# Side-chain swaps in a nanobody designed against ribosomal protein uL24

The target was the bacterial large ribosomal subunit protein uL24.

Target sequence: MARIKTKIRKGDTVVVVTGRERGKSGKVLSVDTVNGKVFVEKLNMIKRHTKPNQKLRQGGILEREAPLAISNVMFLCPVTKKPTRLGVKRQEDGRRARLSKKSKEIVE

Starting nanobody sequence: EVQLVESGGGLVQPGGSLRLSCAASGFTFTLFIMSWVRQAPGKGLEWVATIINYGDYIDYVDSVKGRFTISRDNAKKSLYLQMNSLRAEDTAVYYCAAIDIADDSNNDDYHYRGQGTLVTVSS

All structures and binding effects described here were computed rather than measured.

## Loop contacts around target Arg22 and Lys102

The first step, L31N in CDR1 (numbered sequentially along the chain), was predicted to bind the target more tightly than the starting design. Binder Leu31 had rested against target Arg22, whereas Asn31 only grazed it, and binder Tyr54 lost contact with target Lys24. These changes did not explain the gain, although a small polar amide may suit a spot beside arginine better than leucine does. The variant became the current lead.

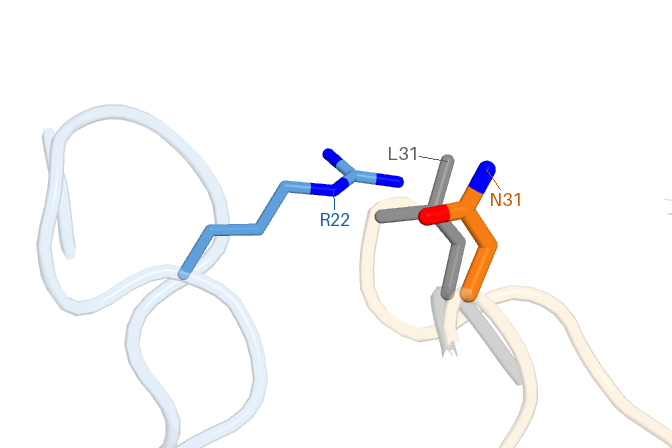
The L31N swap beside target Arg22, with the old side chain in gray, the new one in orange and the target in blue. These views use one predicted model apiece and draw its polar contacts as dashes; the text counts only contacts that most of the models share.

Modelled binding improved after N106E in CDR3. Like the asparagine before it, binder Glu106 lay against target Lys101, but it also formed a salt bridge with target Lys104. Binder Ala102 gained contact with target Val17 as well. A negative charge probably complemented this lysine-rich loop better than a neutral amide, and the swap was carried forward.

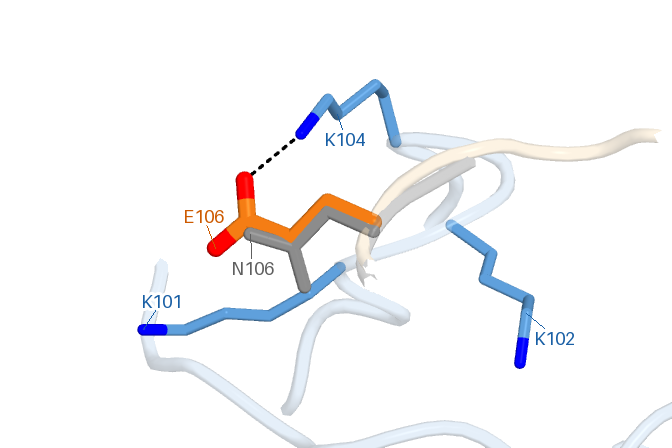
The N106E swap with target Lys101, Lys102 and Lys104.

The binder was next modified by Y54R in CDR2, and its predicted affinity held steady. Binder Tyr54 had leaned on target Gly23, while Arg54 found no lasting partner; nearby, binder Ile52 picked up target Leu76. The aromatic ring therefore seemed to contribute little. The current lead kept its tyrosine.

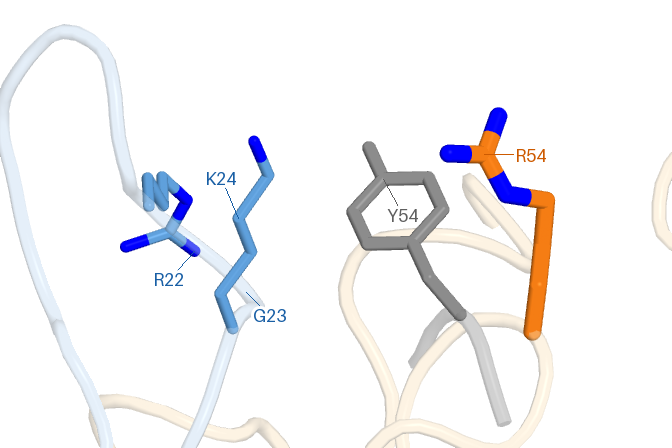
The Y54R swap with target Arg22, Gly23 and Lys24.

D103W in CDR3 was expected to lower affinity sharply. Binder Asp103 had held target Lys102 through both a backbone hydrogen bond and a salt bridge. With tryptophan there, the binder could not be placed reliably on the target. Loss of the charge pair, the bulk of the indole, or both may have been responsible, and the swap was dropped.

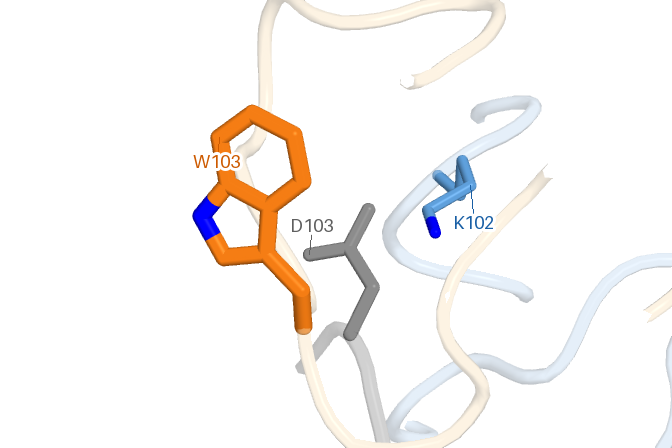
The site of D103W, with target Lys102.

Against the target, the N53P form was predicted to perform better than the current lead. Both Asn53 and Pro53, in the binder's CDR2, sat against target Gly23. With proline, binder Tyr54 gained a backbone-to-backbone hydrogen bond to that glycine, and binder Ile101 reached target Val17. In exchange, binder Asp56 lost its hydrogen bond to the backbone of target Ser25, and binder Tyr57 lost its hydrogen bond and packing with target Lys81. Proline restricts the backbone and may have favored a loop shape suited to the target strand. The swap was kept.

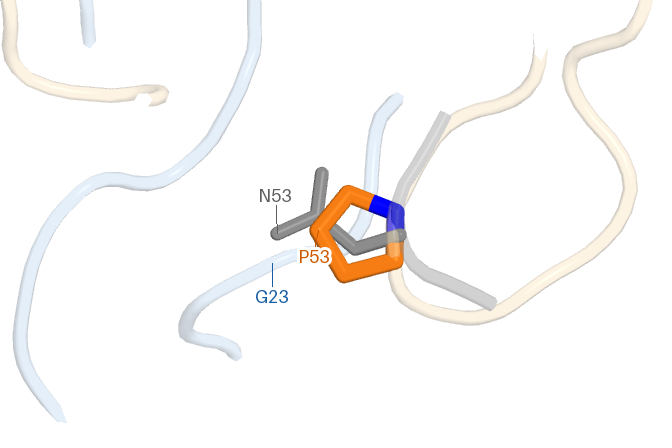
The N53P swap with target Gly23.

With S105Y in CDR3, the binder was predicted to hold the target far more loosely. Binder Ser105 had made a backbone hydrogen bond to target Lys102, and the tyrosine variant gave no trustworthy bound arrangement. Although such a bond does not require serine, the loop may need a small side chain to bring its backbone into position. Ser105 stayed.

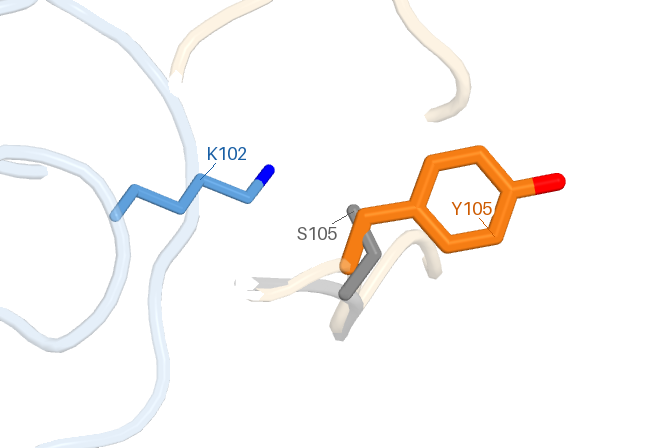
The site of S105Y, with target Lys102.

## The target's nonpolar patch and neighboring Lys81 and Lys82

Computed binding remained comparable after Y110W in CDR3. Either aromatic ring lay against target Lys82, while the contacts of binder Ile101 with target Arg22 and binder Asp104 with target Met74 disappeared. The larger ring apparently offered the lysine nothing beyond what tyrosine supplied, and the current lead was unchanged.

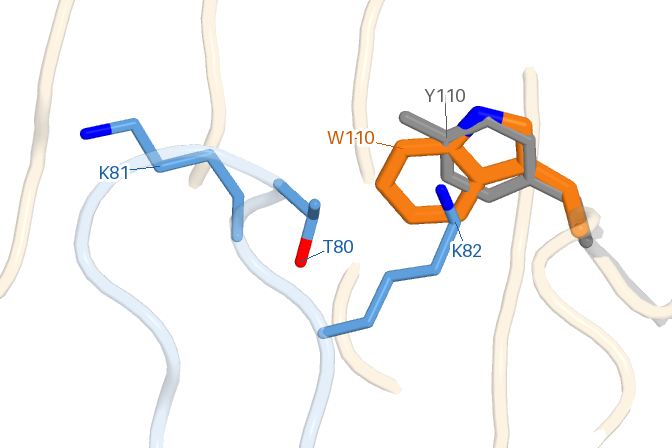
The Y110W swap with target Thr80, Lys81 and Lys82.

The next step introduced I101T into CDR3, and predicted affinity fell steeply. Binder Ile101 had nestled against target Val15, Val17 and Arg22. Thr101 instead made a backbone hydrogen bond to target Arg48, at a different part of the surface, and the backbone bond between binder Tyr54 and target Gly23 was lost. This shift suggested that a smaller, more polar residue could not anchor the loop on the valines. The swap was discarded.

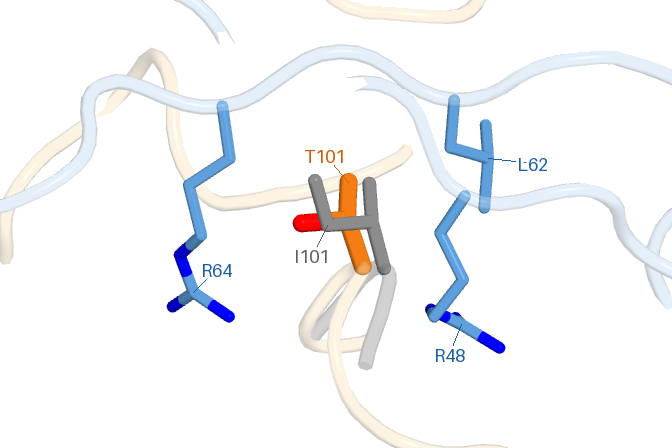
The I101T swap with target Arg48, Leu62 and Arg64, shown with the old binder laid onto the new pose.

I101P, at the same position, was expected to reduce affinity greatly. Binder Pro101 kept contact with target Val15 and touched Pro83, but no longer reached Val17 or Arg22. Further along the loop, binder Asp103 lost both its hydrogen bond and its salt bridge to target Lys102, and binder Asp104 left target Met74. Nonpolar character alone thus seemed insufficient; the reach of isoleucine and its freer backbone probably mattered too. Ile101 was retained.

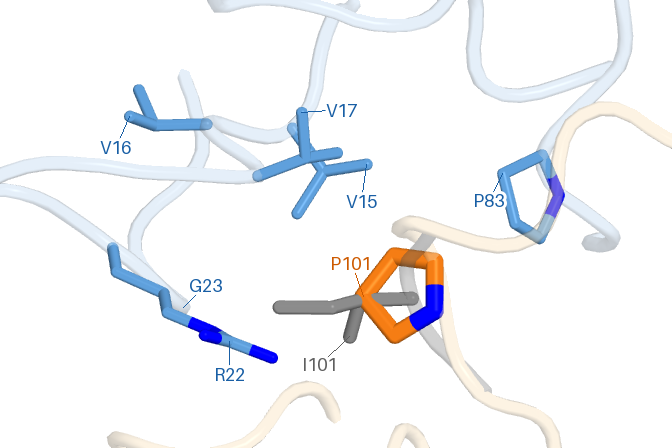
The I101P swap with target Val15, Val17, Arg22 and Pro83 among the residues drawn.

The Y57R form performed on a par with the current lead in the predictions. Binder Tyr57, in CDR2, had touched target Thr13, Ser25 and Leu76. Arg57 kept the first two and hydrogen-bonded to Thr13, but brought its positive charge close to target Lys81. Elsewhere, binder Tyr54 gained target Lys24, while binder Asp104 and Asp108 lost target Met74 and Ser103, respectively. Gains and penalties may have cancelled, and the swap was not adopted.

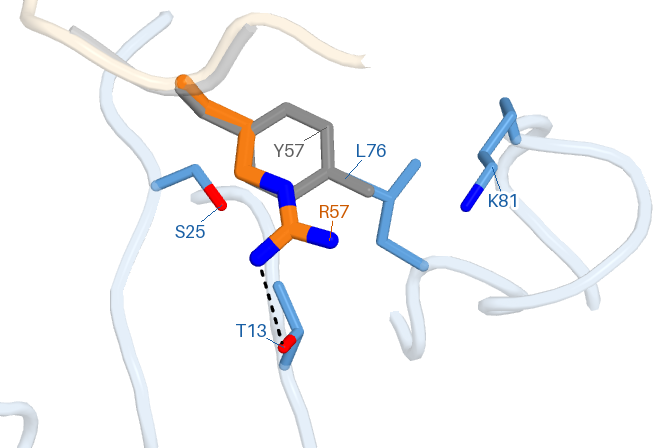
The Y57R swap with target Thr13, Ser25, Leu76 and Lys81.

With T50V in CDR2, the binder was predicted to bind much like the current lead. Threonine and valine are similar in shape, and both rested against target Lys81 with no other contact changing. The hydroxyl of binder Thr50 appeared dispensable, but removing it brought no advantage, so threonine remained.

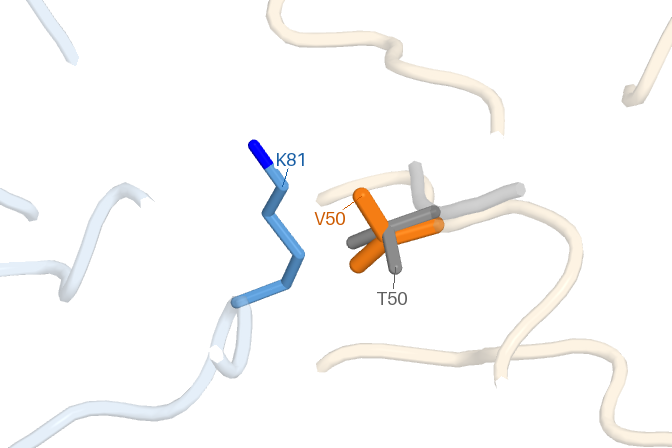
The T50V swap with target Lys81.

Modelled binding deteriorated severely after I33R in CDR1. Binder Ile33 had made a nonpolar contact with target Pro83, and no dependable complex emerged for the arginine variant. A long cationic side chain was probably a poor match for a proline preceded by two lysines, target Lys81 and Lys82. The current lead kept Ile33.

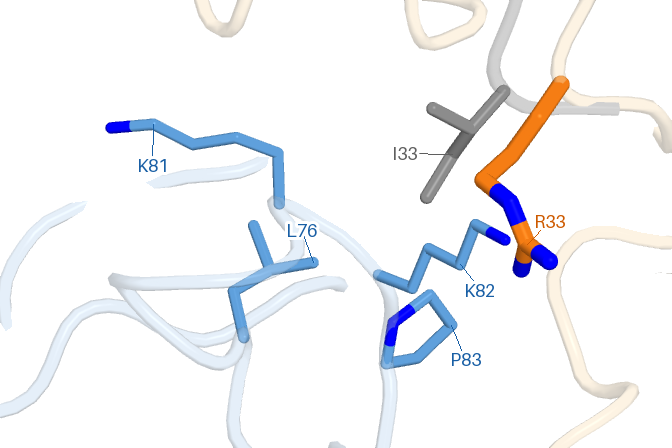
The site of I33R, with target Leu76, Lys81, Lys82 and Pro83.

CDR3 was then altered by A102F, and computed affinity dropped a long way. Binder Phe102 touched target Val17 just as alanine had, but binder Ser105 lost its backbone hydrogen bond to target Lys102. The ring gained no new partner, and accommodating it may have displaced the adjoining stretch of loop. The swap was set aside.

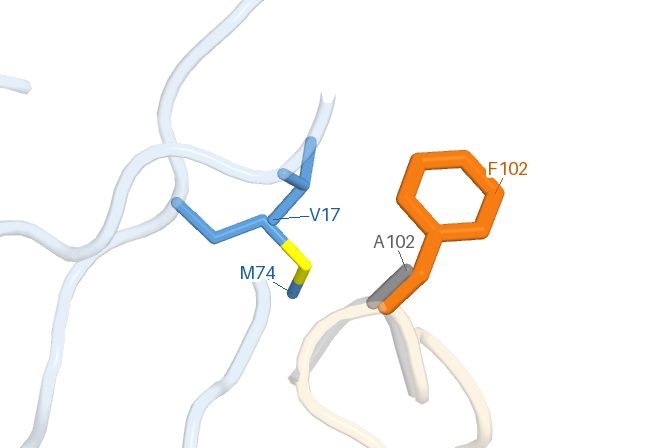
The A102F swap with target Val17 and Met74.

T50E in CDR2 was expected to weaken binding drastically. Binder Thr50 had lain against target Lys81, so an acid might have seemed a natural partner, yet the variant settled into no reliable position. That lysine had already been paired with binder Asp59 in the starting design. Given the tolerance for valine, position 50 probably needed a compact, uncharged side chain, and Thr50 was retained.

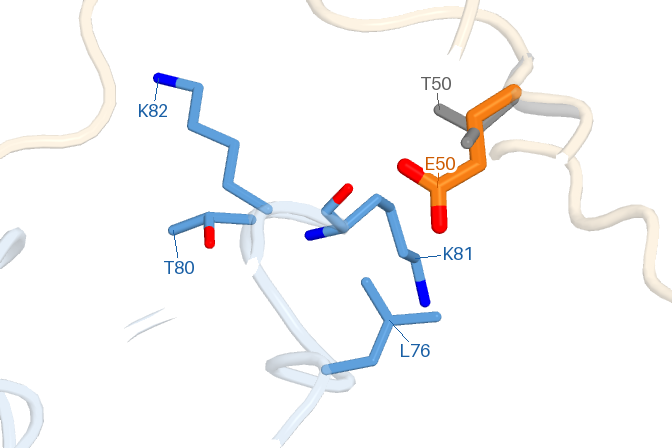
The T50E swap with target Leu76, Thr80, Lys81 and Lys82, shown with the variant laid onto the earlier design's pose.

## CDR3 and the target's basic loops

Against the target, the I99E form was predicted to fare far worse than the current lead. Binder Ile99 had pressed against target Lys82 and Pro83. Glu99 still touched Lys82 and formed salt bridges with it and target Lys102, but gave up Pro83. Binder Ile52, Ala102 and Asp104 also lost their packing with target Lys24, Val17 and Arg85, respectively. The new charge pairs presumably could not repay the lost packing and the cost of stripping water from a carboxylate. Ile99 stayed.

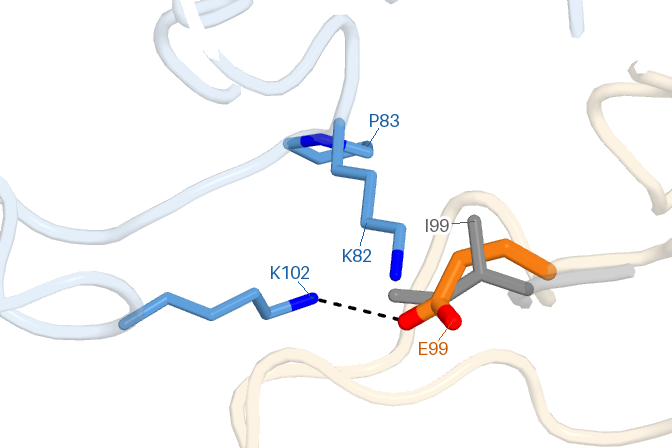
The I99E swap with target Lys82, Pro83 and Lys102.

Carrying D109Q, the binder was modelled as binding about as tightly as the current lead. Binder Asp109 and Gln109 each only brushed target Lys82, suggesting that charge mattered little at this peripheral position. Binder Ile101 lost target Arg22 and binder Asp104 lost target Met74, without evident cost. The swap was not carried forward.

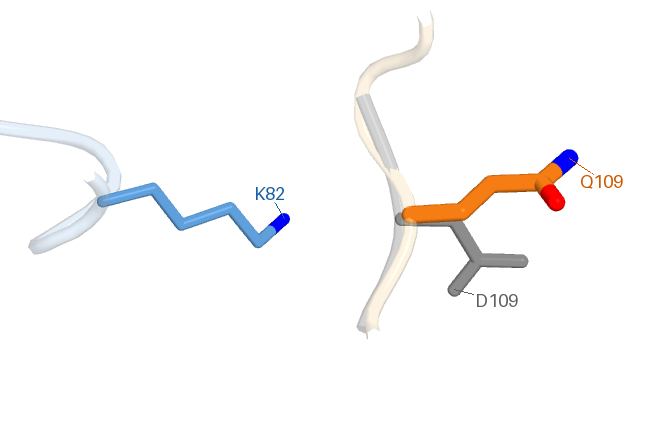
The D109Q swap with target Lys82.

Predicted binding stayed comparable after E106D. The shorter binder Asp106 remained against target Lys101 but formed its salt bridge with target Arg85 in place of Lys104. Binder Asp104 gained a backbone hydrogen bond to that arginine, and binder Asp108 lost contact with target Ser103. With several basic residues in reach, either acid could apparently find a partner. The current lead kept Glu106.

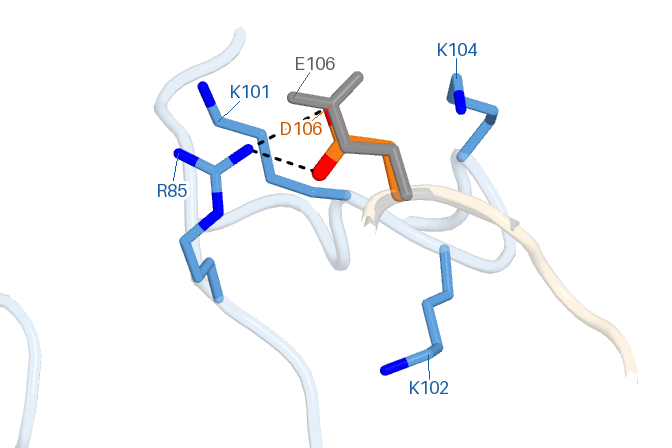
The E106D swap with target Arg85, Lys101, Lys102 and Lys104.

## CDR2 and the target strand from Gly23 to Ser25

The binder was modified by I52T, and its predicted affinity rose. Binder Ile52 had lain against target Lys24 and Ser25, whereas Thr52 hydrogen-bonded to Ser25. Binder Tyr54 and Asp56 both gained contact with target Lys24, and Asp56 recovered its hydrogen bond to the Ser25 backbone. The backbone bond from binder Tyr54 to target Gly23 was lost, as was the contact of binder Asp104 with target Met74. A smaller residue bearing a hydroxyl probably fitted this polar strand better, and the swap joined the current lead.

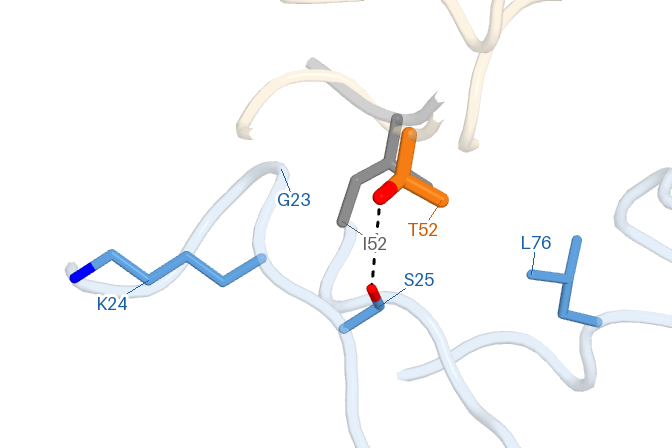
The I52T swap with target Gly23, Lys24, Ser25 and Leu76.

Y54E was expected to leave affinity intact. Binder Glu54 touched target Gly23 and Lys24 as tyrosine had and added a backbone-to-backbone hydrogen bond with Gly23, but formed no salt bridge with the lysine. Binder Asp56 lost a hydrogen bond to target Ser25. Together with Y54R, this suggested that position 54 was fairly indifferent to charge and aromaticity. Tyr54 was kept.

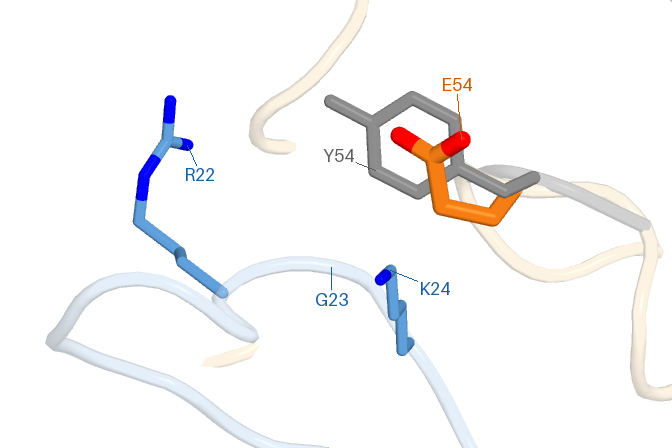
The Y54E swap with target Arg22, Gly23 and Lys24.

## The interface as a whole

The best design overall carried L31N+I52T+N53P+N106E. It was predicted to bind far better than the starting design, and its interface was modelled with confidence.

Final nanobody sequence: EVQLVESGGGLVQPGGSLRLSCAASGFTFTNFIMSWVRQAPGKGLEWVATITPYGDYIDYVDSVKGRFTISRDNAKKSLYLQMNSLRAEDTAVYYCAAIDIADDSENDDYHYRGQGTLVTVSS

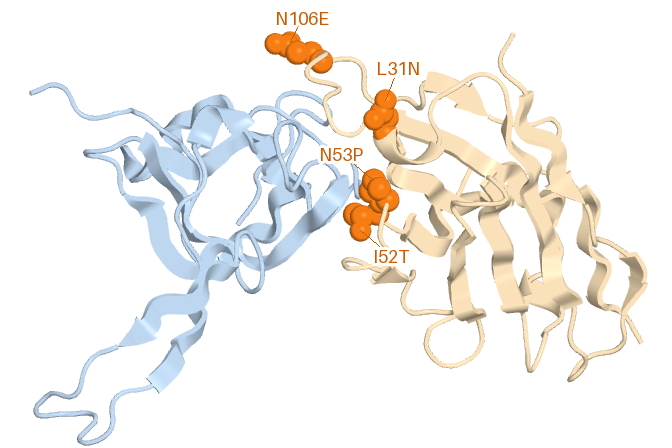
The whole final complex, with the target in pale blue, the binder in pale orange and the side chains that differ from the start as orange spheres.

The predictions favored nonpolar anchors combined with acids that could reach the target's basic loops. Binder Ile101 covered target Val15, Val17 and Arg22, while binder Ile33 and Ile99 met target Pro83, and every replacement tried for these isoleucines was very costly. Binder Asp103 paired with target Lys102, and either acid served at binder position 106. Binder Asp59 and Asp108 formed further salt bridges with target Lys81 and Lys82, although neither was varied.

Along target Arg22 to Ser25, the predictions preferred compact binder residues: Asn31, which hydrogen-bonded to Arg22 in the final model, Thr52 for its bond to Ser25, and Pro53 against Gly23. Binder position 50 accepted threonine or valine, position 110 accepted either aromatic residue tried, and positions 54 and 109 tolerated changes of charge without benefit.

The changes to avoid, on these predictions, were large aromatic rings at binder positions 102, 103 and 105, threonine or proline in place of Ile101, arginine at position 33, and glutamate at positions 50 and 99. Even on this lysine-rich surface, added negative charge was favored only at position 106, where it gained a salt bridge while preserving the existing packing.